Designing a nanobody against a Desulfobulbaceae response regulator receiver

The target is a response regulator receiver from Desulfobulbaceae, possibly one domain of a larger protein. The site considered here is made of helical surface, neighbouring loops and a little strand.

Target sequence: MTIVFVAKNFSRFSILVTRLRREQDVELVPVATGAAGLEQLKNKRLDLVIVDEQLDDMSGVDFVKQLVKVNPLANTAIVGSLPDAEFHEVTEGLGVLMQLPPQPGERDAEALLAVLSKIFGLLQVPPKQEAA

The binder is a nanobody (VHH) of 120 residues, starting from this sequence: QVQLVESGGGMVQPGGSLRLSCAASGFTVSHAWMSWVRRAPGKGPEWVSSIRWRAGVKLYADSVKGRFTISRDNAKNTLYLQMNSLKPEDTALYYCAKLWVSSKELKEDWGQGTQVTVSS

Modelled complex:
Amino acid sequence: MTIVFVAKNFSRFSILVTRLRREQDVELVPVATGAAGLEQLKNKRLDLVIVDEQLDDMSGVDFVKQLVKVNPLANTAIVGSLPDAEFHEVTEGLGVLMQLPPQPGERDAEALLAVLSKIFGLLQVPPKQEAA
Amino acid sequence: QVQLVESGGGMVQPGGSLRLSCAASGFTVSHAWMSWVRRAPGKGPEWVSSIRWRAGVKLYADSVKGRFTISRDNAKNTLYLQMNSLKPEDTALYYCAKLWVSSKELKEDWGQGTQVTVSS
Repeated sequence: MTIVFVAKNFSRFSILVTRLRREQDVELVPVATGAAGLEQLKNKRLDLVIVDEQLDDMSGVDFVKQLVKVNPLANTAIVGSLPDAEFHEVTEGLGVLMQLPPQPGERDAEALLAVLSKIFGLLQVPPKQEAA
Repeated sequence: QVQLVESGGGMVQPGGSLRLSCAASGFTVSHAWMSWVRRAPGKGPEWVSSIRWRAGVKLYADSVKGRFTISRDNAKNTLYLQMNSLKPEDTALYYCAKLWVSSKELKEDWGQGTQVTVSS
């Protein structure tokens, strides 16, 4: 399982990262900026992208808006503190799986993995799908 | 209120074709993760095809790839499944589904389904 983490700073995410690494065959790929993420992830096979609320060069939401144009198969999660209704409104149509809190814990990692597992089980689709 | 109403099912001979429709209301089809799922007699749900959000990326199960085509008409807010070269094993109740996420869990909205019967 390949997970890309787009954030300037990873210190807030140590608990999240530790929990995700307990899964079998997890590769975590850190990326520091939105622009680097968009270039590096273009047409790449990956299972999940987690993006911080605000990067030096763009917001997490803006990053996902651009990412879907260059890697539409990627599953995404955004770190932030928006109320649920507002989060749904600003991310409608982008296919974002969930908002993670600013200092996500083990339960947040487990919720995210559960959503991914349900998606993969429902689709009966191997990881790393071809582009349409 | 989200509503999904499937239609276009029926009986057809092997090798035949059908087009299923899913009329949607209460949300915008082109912004959603839309799927077709089927349930054959005595079996659990089997994913058939999806079209994902605004970019419209299409995905197919291996068992239907090359025979089925998912599409949508944004003006009519309707999802379609064109089924060609039908086989007896395609006999099932076909559901239209909307997948979406609230803050912490995947939500599913389902229609009531439309029956497809391929008699050999």

Numbering runs sequentially along each chain and follows no antibody scheme. All structures and binding effects here are computed rather than measured, so they may be mistaken. Each candidate makes one or more swaps in the template, meaning the best design so far. At first that is the starting nanobody, which cannot be placed on the target with confidence.

The first candidate is S50T, in the binder's CDR2, where the serine has no reliable contacts to describe. In this variant, the predicted bond with the target is weaker than in the template. Threonine adds a methyl group, but the placement stays uncertain, so no contact explains the loss.

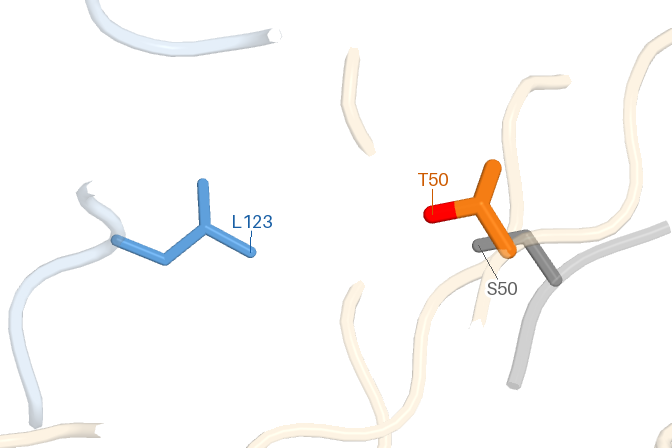
Binder swap S50T beside target L123, with the old side chain in gray, the new one in orange and target residues in blue. Throughout, dashed lines are the polar contacts of just the one model drawn; the text goes by what most predictions agree on, which may be fewer bonds.

R52F exchanges a charged CDR2 arginine, also without known partners, for an aromatic ring. The binder ends up binding worse in the prediction. It still has no settled position, which leaves the reason open, and R52 stays.

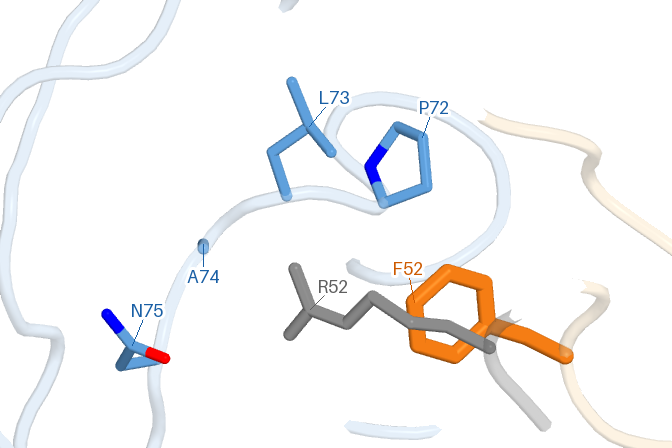
Binder swap R52F with target P72, L73, A74 and N75.

S30R/L99I changes a serine in CDR1 and a leucine in CDR3, neither with contacts that can be assigned. With this pair, the binder's modelled hold on the target tightens. The nanobody now takes a definite position, with I99 resting against target L122 and R30 making no lasting contact. A better fit of isoleucine against that leucine is a plausible reason, though this candidate cannot separate the swaps. Both enter the template.

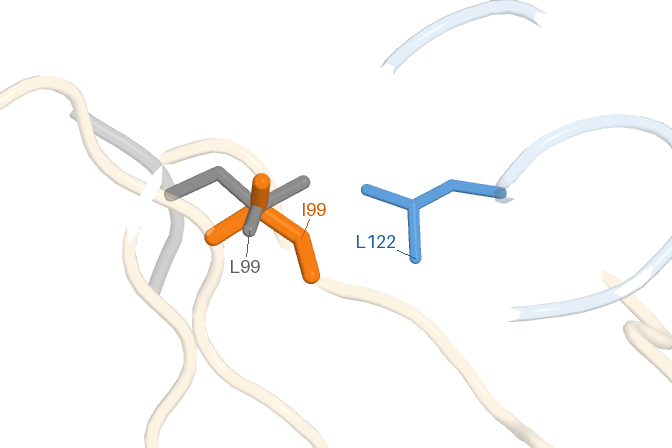
Binder swap L99I with target L122.

H31D replaces a CDR1 histidine that hydrogen bonds to target E92 and lies against E92 and G93. The swap probably leaves the binder binding more tightly, going by the prediction. D31 still touches both residues, but it loses the hydrogen bond and brings a negative charge close to that of E92. Like charges normally repel, so the contacts do not explain the gain. D31 is carried forward.

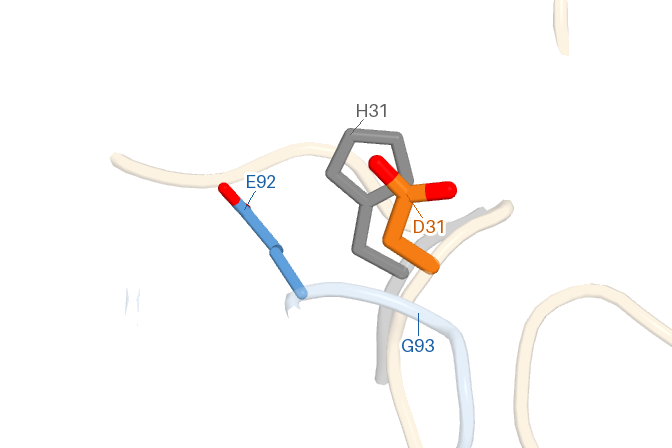
Binder swap H31D with target E92 and G93.

K104A shortens a CDR3 lysine that leans on target M98 and A111 and forms a salt bridge with target D108. As modelled, it is a loss for binding. Alanine reaches only M98. The lysine likely contributes through both its charged tip and its long carbon chain, and the template keeps it.

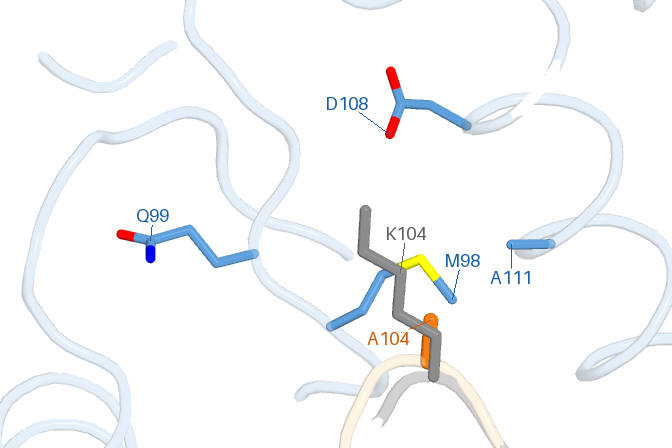
Binder swap K104A with target M98, Q99, D108 and A111.

R52S/I99L removes the arginine that now hydrogen bonds to target N75, and restores leucine where I99 meets target L122. For this variant, the interface is predicted to bind far worse. The binder no longer has a dependable placement. Serine may be too short to reach N75, and leucine may fit L122 less well, but either swap could be responsible.

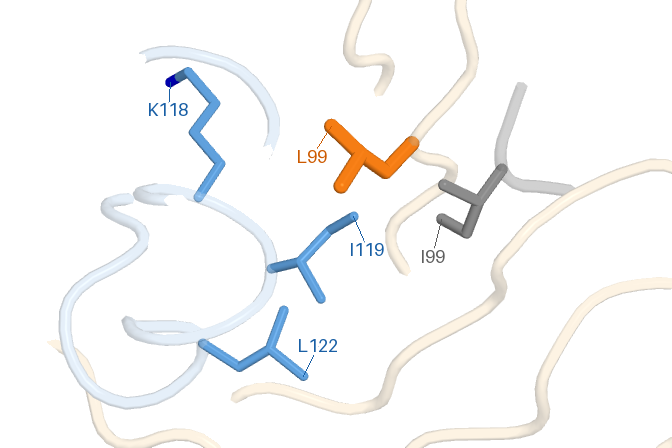
Binder swap I99L with target K118, I119 and L122.

K104S/E105W alters adjacent CDR3 residues: the lysine paired with target D108, and a glutamate that only grazes target V115. Here the computed bond with the target is far weaker than in the template. The new contacts are too uncertain to read. Serine cannot make the salt bridge, which fits the K104A result, and the bulky tryptophan may add a cost of its own.

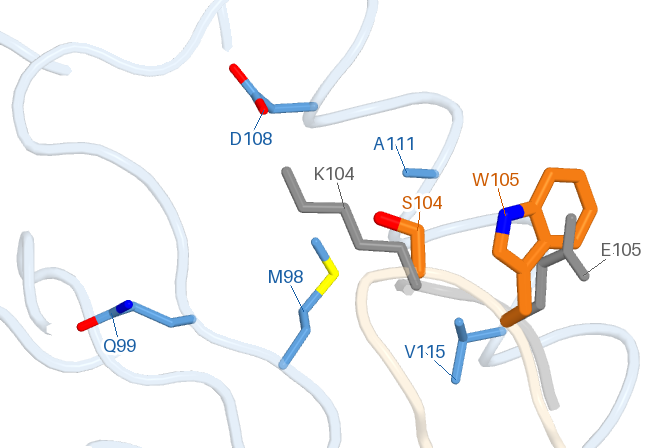
Binder swaps K104S/E105W with target M98, Q99, D108, A111 and V115.

D31N/V57W neutralises the aspartate beside target E92 and G93, and enlarges a CDR2 valine that sits on target P72 and L73. The binder is expected to end up binding much worse. Its position becomes unclear. Tryptophan may be too large for that loop surface, and any relief of repulsion at binder position 31 evidently does not rescue the pair.

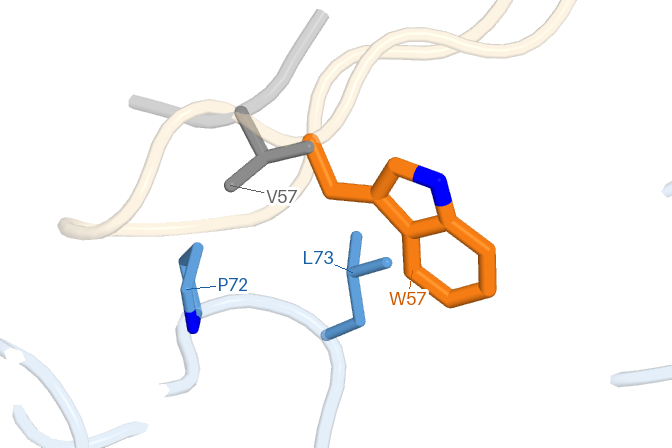
Binder swap V57W with target P72 and L73.

V101Y puts a tyrosine in CDR3 where valine touches only target L97. With it, the predicted hold on the target tightens. Y101 keeps L97 and also reaches target G95, V96, V115 and I119. The ring appears to span a largely hydrophobic patch between loop and helix that valine is too small to cover. Y101 joins the template.

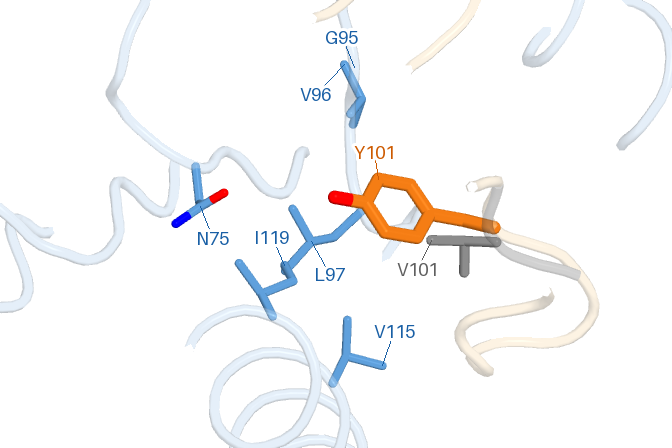
Binder swap V101Y with target G95, V96, L97, V115 and I119.

E108D trims one methylene from a glutamate in the binder's CDR3 that rests on target L122. This probably leaves the binder binding far less tightly, according to the model. The aspartate has the same charge but no persistent contact with the target. Shorter reach may matter, as may holding the charge closer to the backbone next to a hydrophobic surface. The template is unchanged.

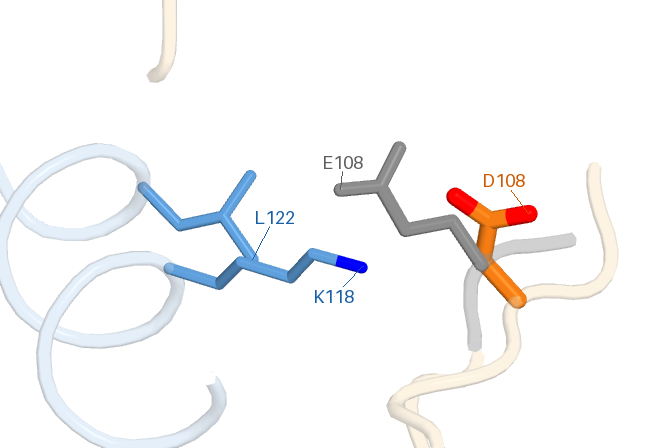
Binder swap E108D with target K118 and L122.

R52M/E108I puts nonpolar side chains in place of the arginine bonded to target N75 and the glutamate on target L122. The prediction reads as a large loss for binding. No trustworthy arrangement of the complex emerges. Methionine cannot reproduce arginine's hydrogen bonding, which is one possible cause, but the pair does not show what either swap does alone.

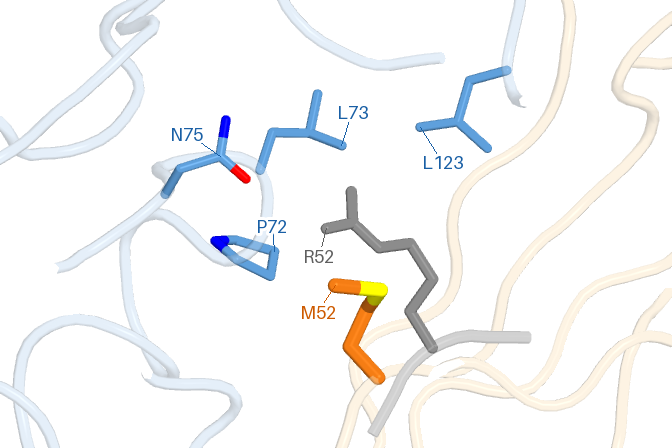
Binder swap R52M with target P72, L73, N75 and L123.

E105M/L106E changes the glutamate that skims target V115 and a CDR3 leucine nestled against target K118, I119 and L122. For this variant, the modelled interface binds much worse. The binder loses its defined position. A likely cause is the carboxylate brought to a mostly hydrophobic helix face, even with K118 nearby, although M105 may share the blame.

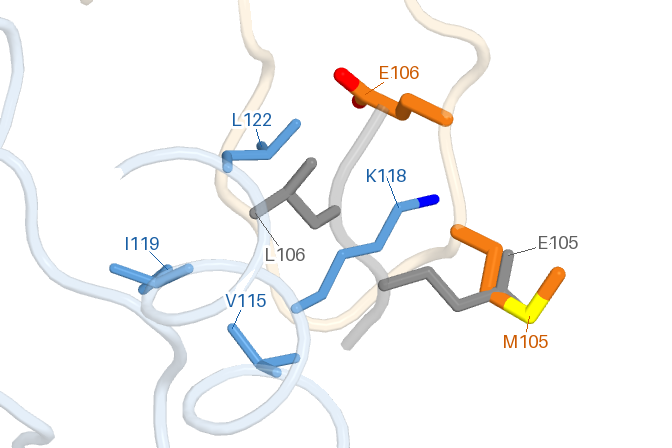
Binder swaps E105M/L106E, laid onto the earlier design's pose, with target V115, K118, I119 and L122.

D31T/Y101V replaces the aspartate that touches target G93 near E92, and the tyrosine spread between target loop and helix. In this variant, the predicted bond is far weaker than in the template. T31 still meets G93, but V101 retains only target L97, and binder L106 slips away from target L122. The smaller hydrophobic footprint is the likely explanation, in line with V101Y, while the threonine's share is unknown.

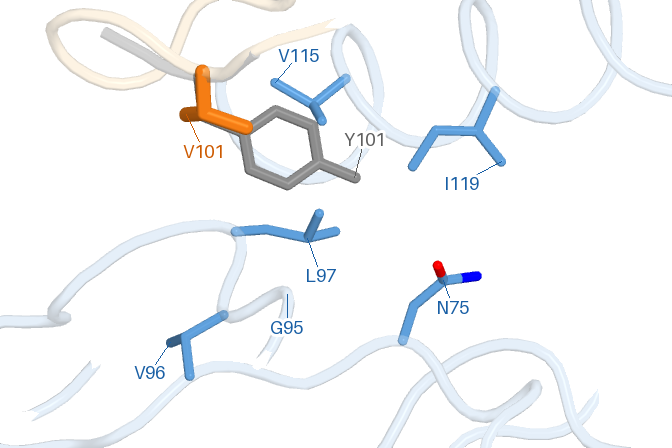
Binder swap Y101V with target G95, V96, L97, V115 and I119.

V57L lengthens the valine on target P72 and L73 by one carbon and moves its branch point. The binder ends up binding far worse in the computation. It can no longer be placed reliably. Since leucine is also hydrophobic, size or shape seems to be the problem, as it may be for tryptophan here. V57 stays.

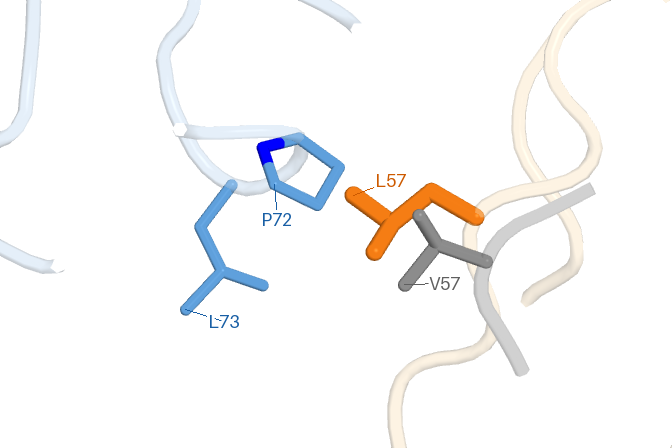
Binder swap V57L with target P72 and L73.

R52D/I99R reverses the charge of the residue bonded to target N75 and puts arginine where isoleucine meets target L122. On the predicted evidence, this is a heavy loss for binding. There is no clear placement from which to read contacts. Burying a charge against L122 would plausibly be costly, and so might losing R52.

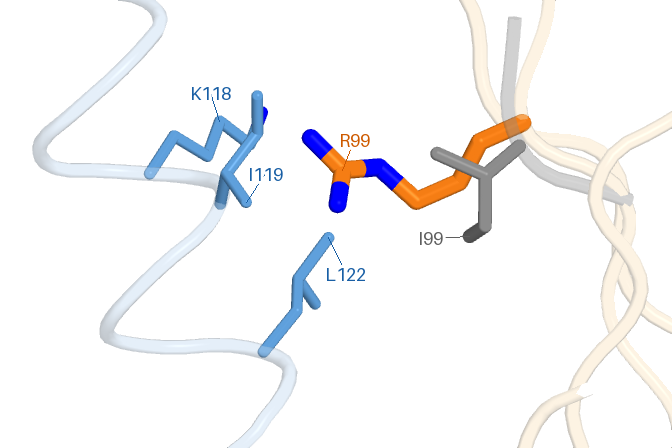
Binder swap I99R, laid onto the earlier design's pose, with target K118, I119 and L122.

S102P/E108I changes a CDR3 serine with no stable target contact, along with the glutamate on target L122. With these swaps, the binder's computed hold tightens. P102 has no stable contact either, and I108 only brushes L122. Elsewhere, binder D31 regains its packing against target E92, and binder W33 meets L122 as framework W47 leaves it. Binder R52 loses its hydrogen bond to target N75, and Y101 its contact with target G95.

These shifts do not readily explain the gain. Proline may stiffen the loop, or isoleucine may suit the nonpolar surroundings better than an acid. The result also suggests that neither the N75 hydrogen bond nor close packing by binder position 108 is essential, so their loss is at most a partial account of earlier setbacks. Both swaps are kept.

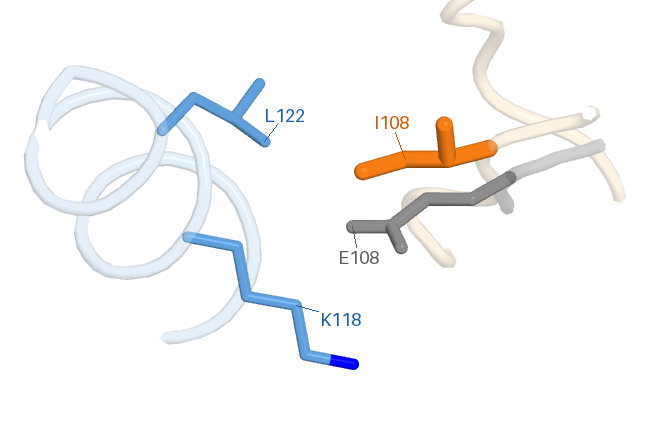
Binder swap E108I with target K118 and L122.

The best design overall is S30R/H31D/L99I/V101Y/S102P/E108I. It is predicted to bind far better than the starting nanobody, with a confidently modelled interface.

Its sequence: QVQLVESGGGMVQPGGSLRLSCAASGFTVRDAWMSWVRRAPGKGPEWVSSIRWRAGVKLYADSVKGRFTISRDNAKNTLYLQMNSLKPEDTALYYCAKIWYPSKELKIDWGQGTQVTVSS

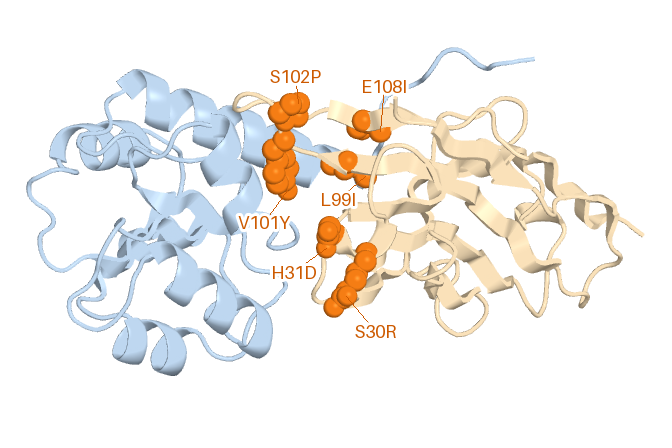
The whole final complex, with the target in pale blue, the binder in pale orange and side chains that differ from the start as orange spheres.

The predictions favor a binder that covers the target's hydrophobic helix face and adjoining loops. In CDR3, that means isoleucine at 99 against target L122, leucine at 106 against target K118 and I119, and a large aromatic side chain at 101, where tyrosine links target V96 and L97 with V115 and I119. Lysine at 104 supplies a salt bridge to target D108. In CDR2, a compact valine at 57 suits target P72 and L73.

Several binder residues, never varied, complete the modelled interface. W33 lies on target I119 and L122, W47 on L123 and V125, W53 on G95 and L59 on L73, while R54 makes a backbone hydrogen bond with target G93. The predictions also favor binder D31 over histidine, and P102 with I108 as a pair, for reasons the contacts leave unclear.

They disfavor enlarging binder position 57, shrinking 101, removing the lysine at 104 and placing aspartate at 108. Charges at 99 or 106 also look harmful, though these appear only in paired swaps. R52 is best left alone, since every candidate that replaces it is predicted to bind worse.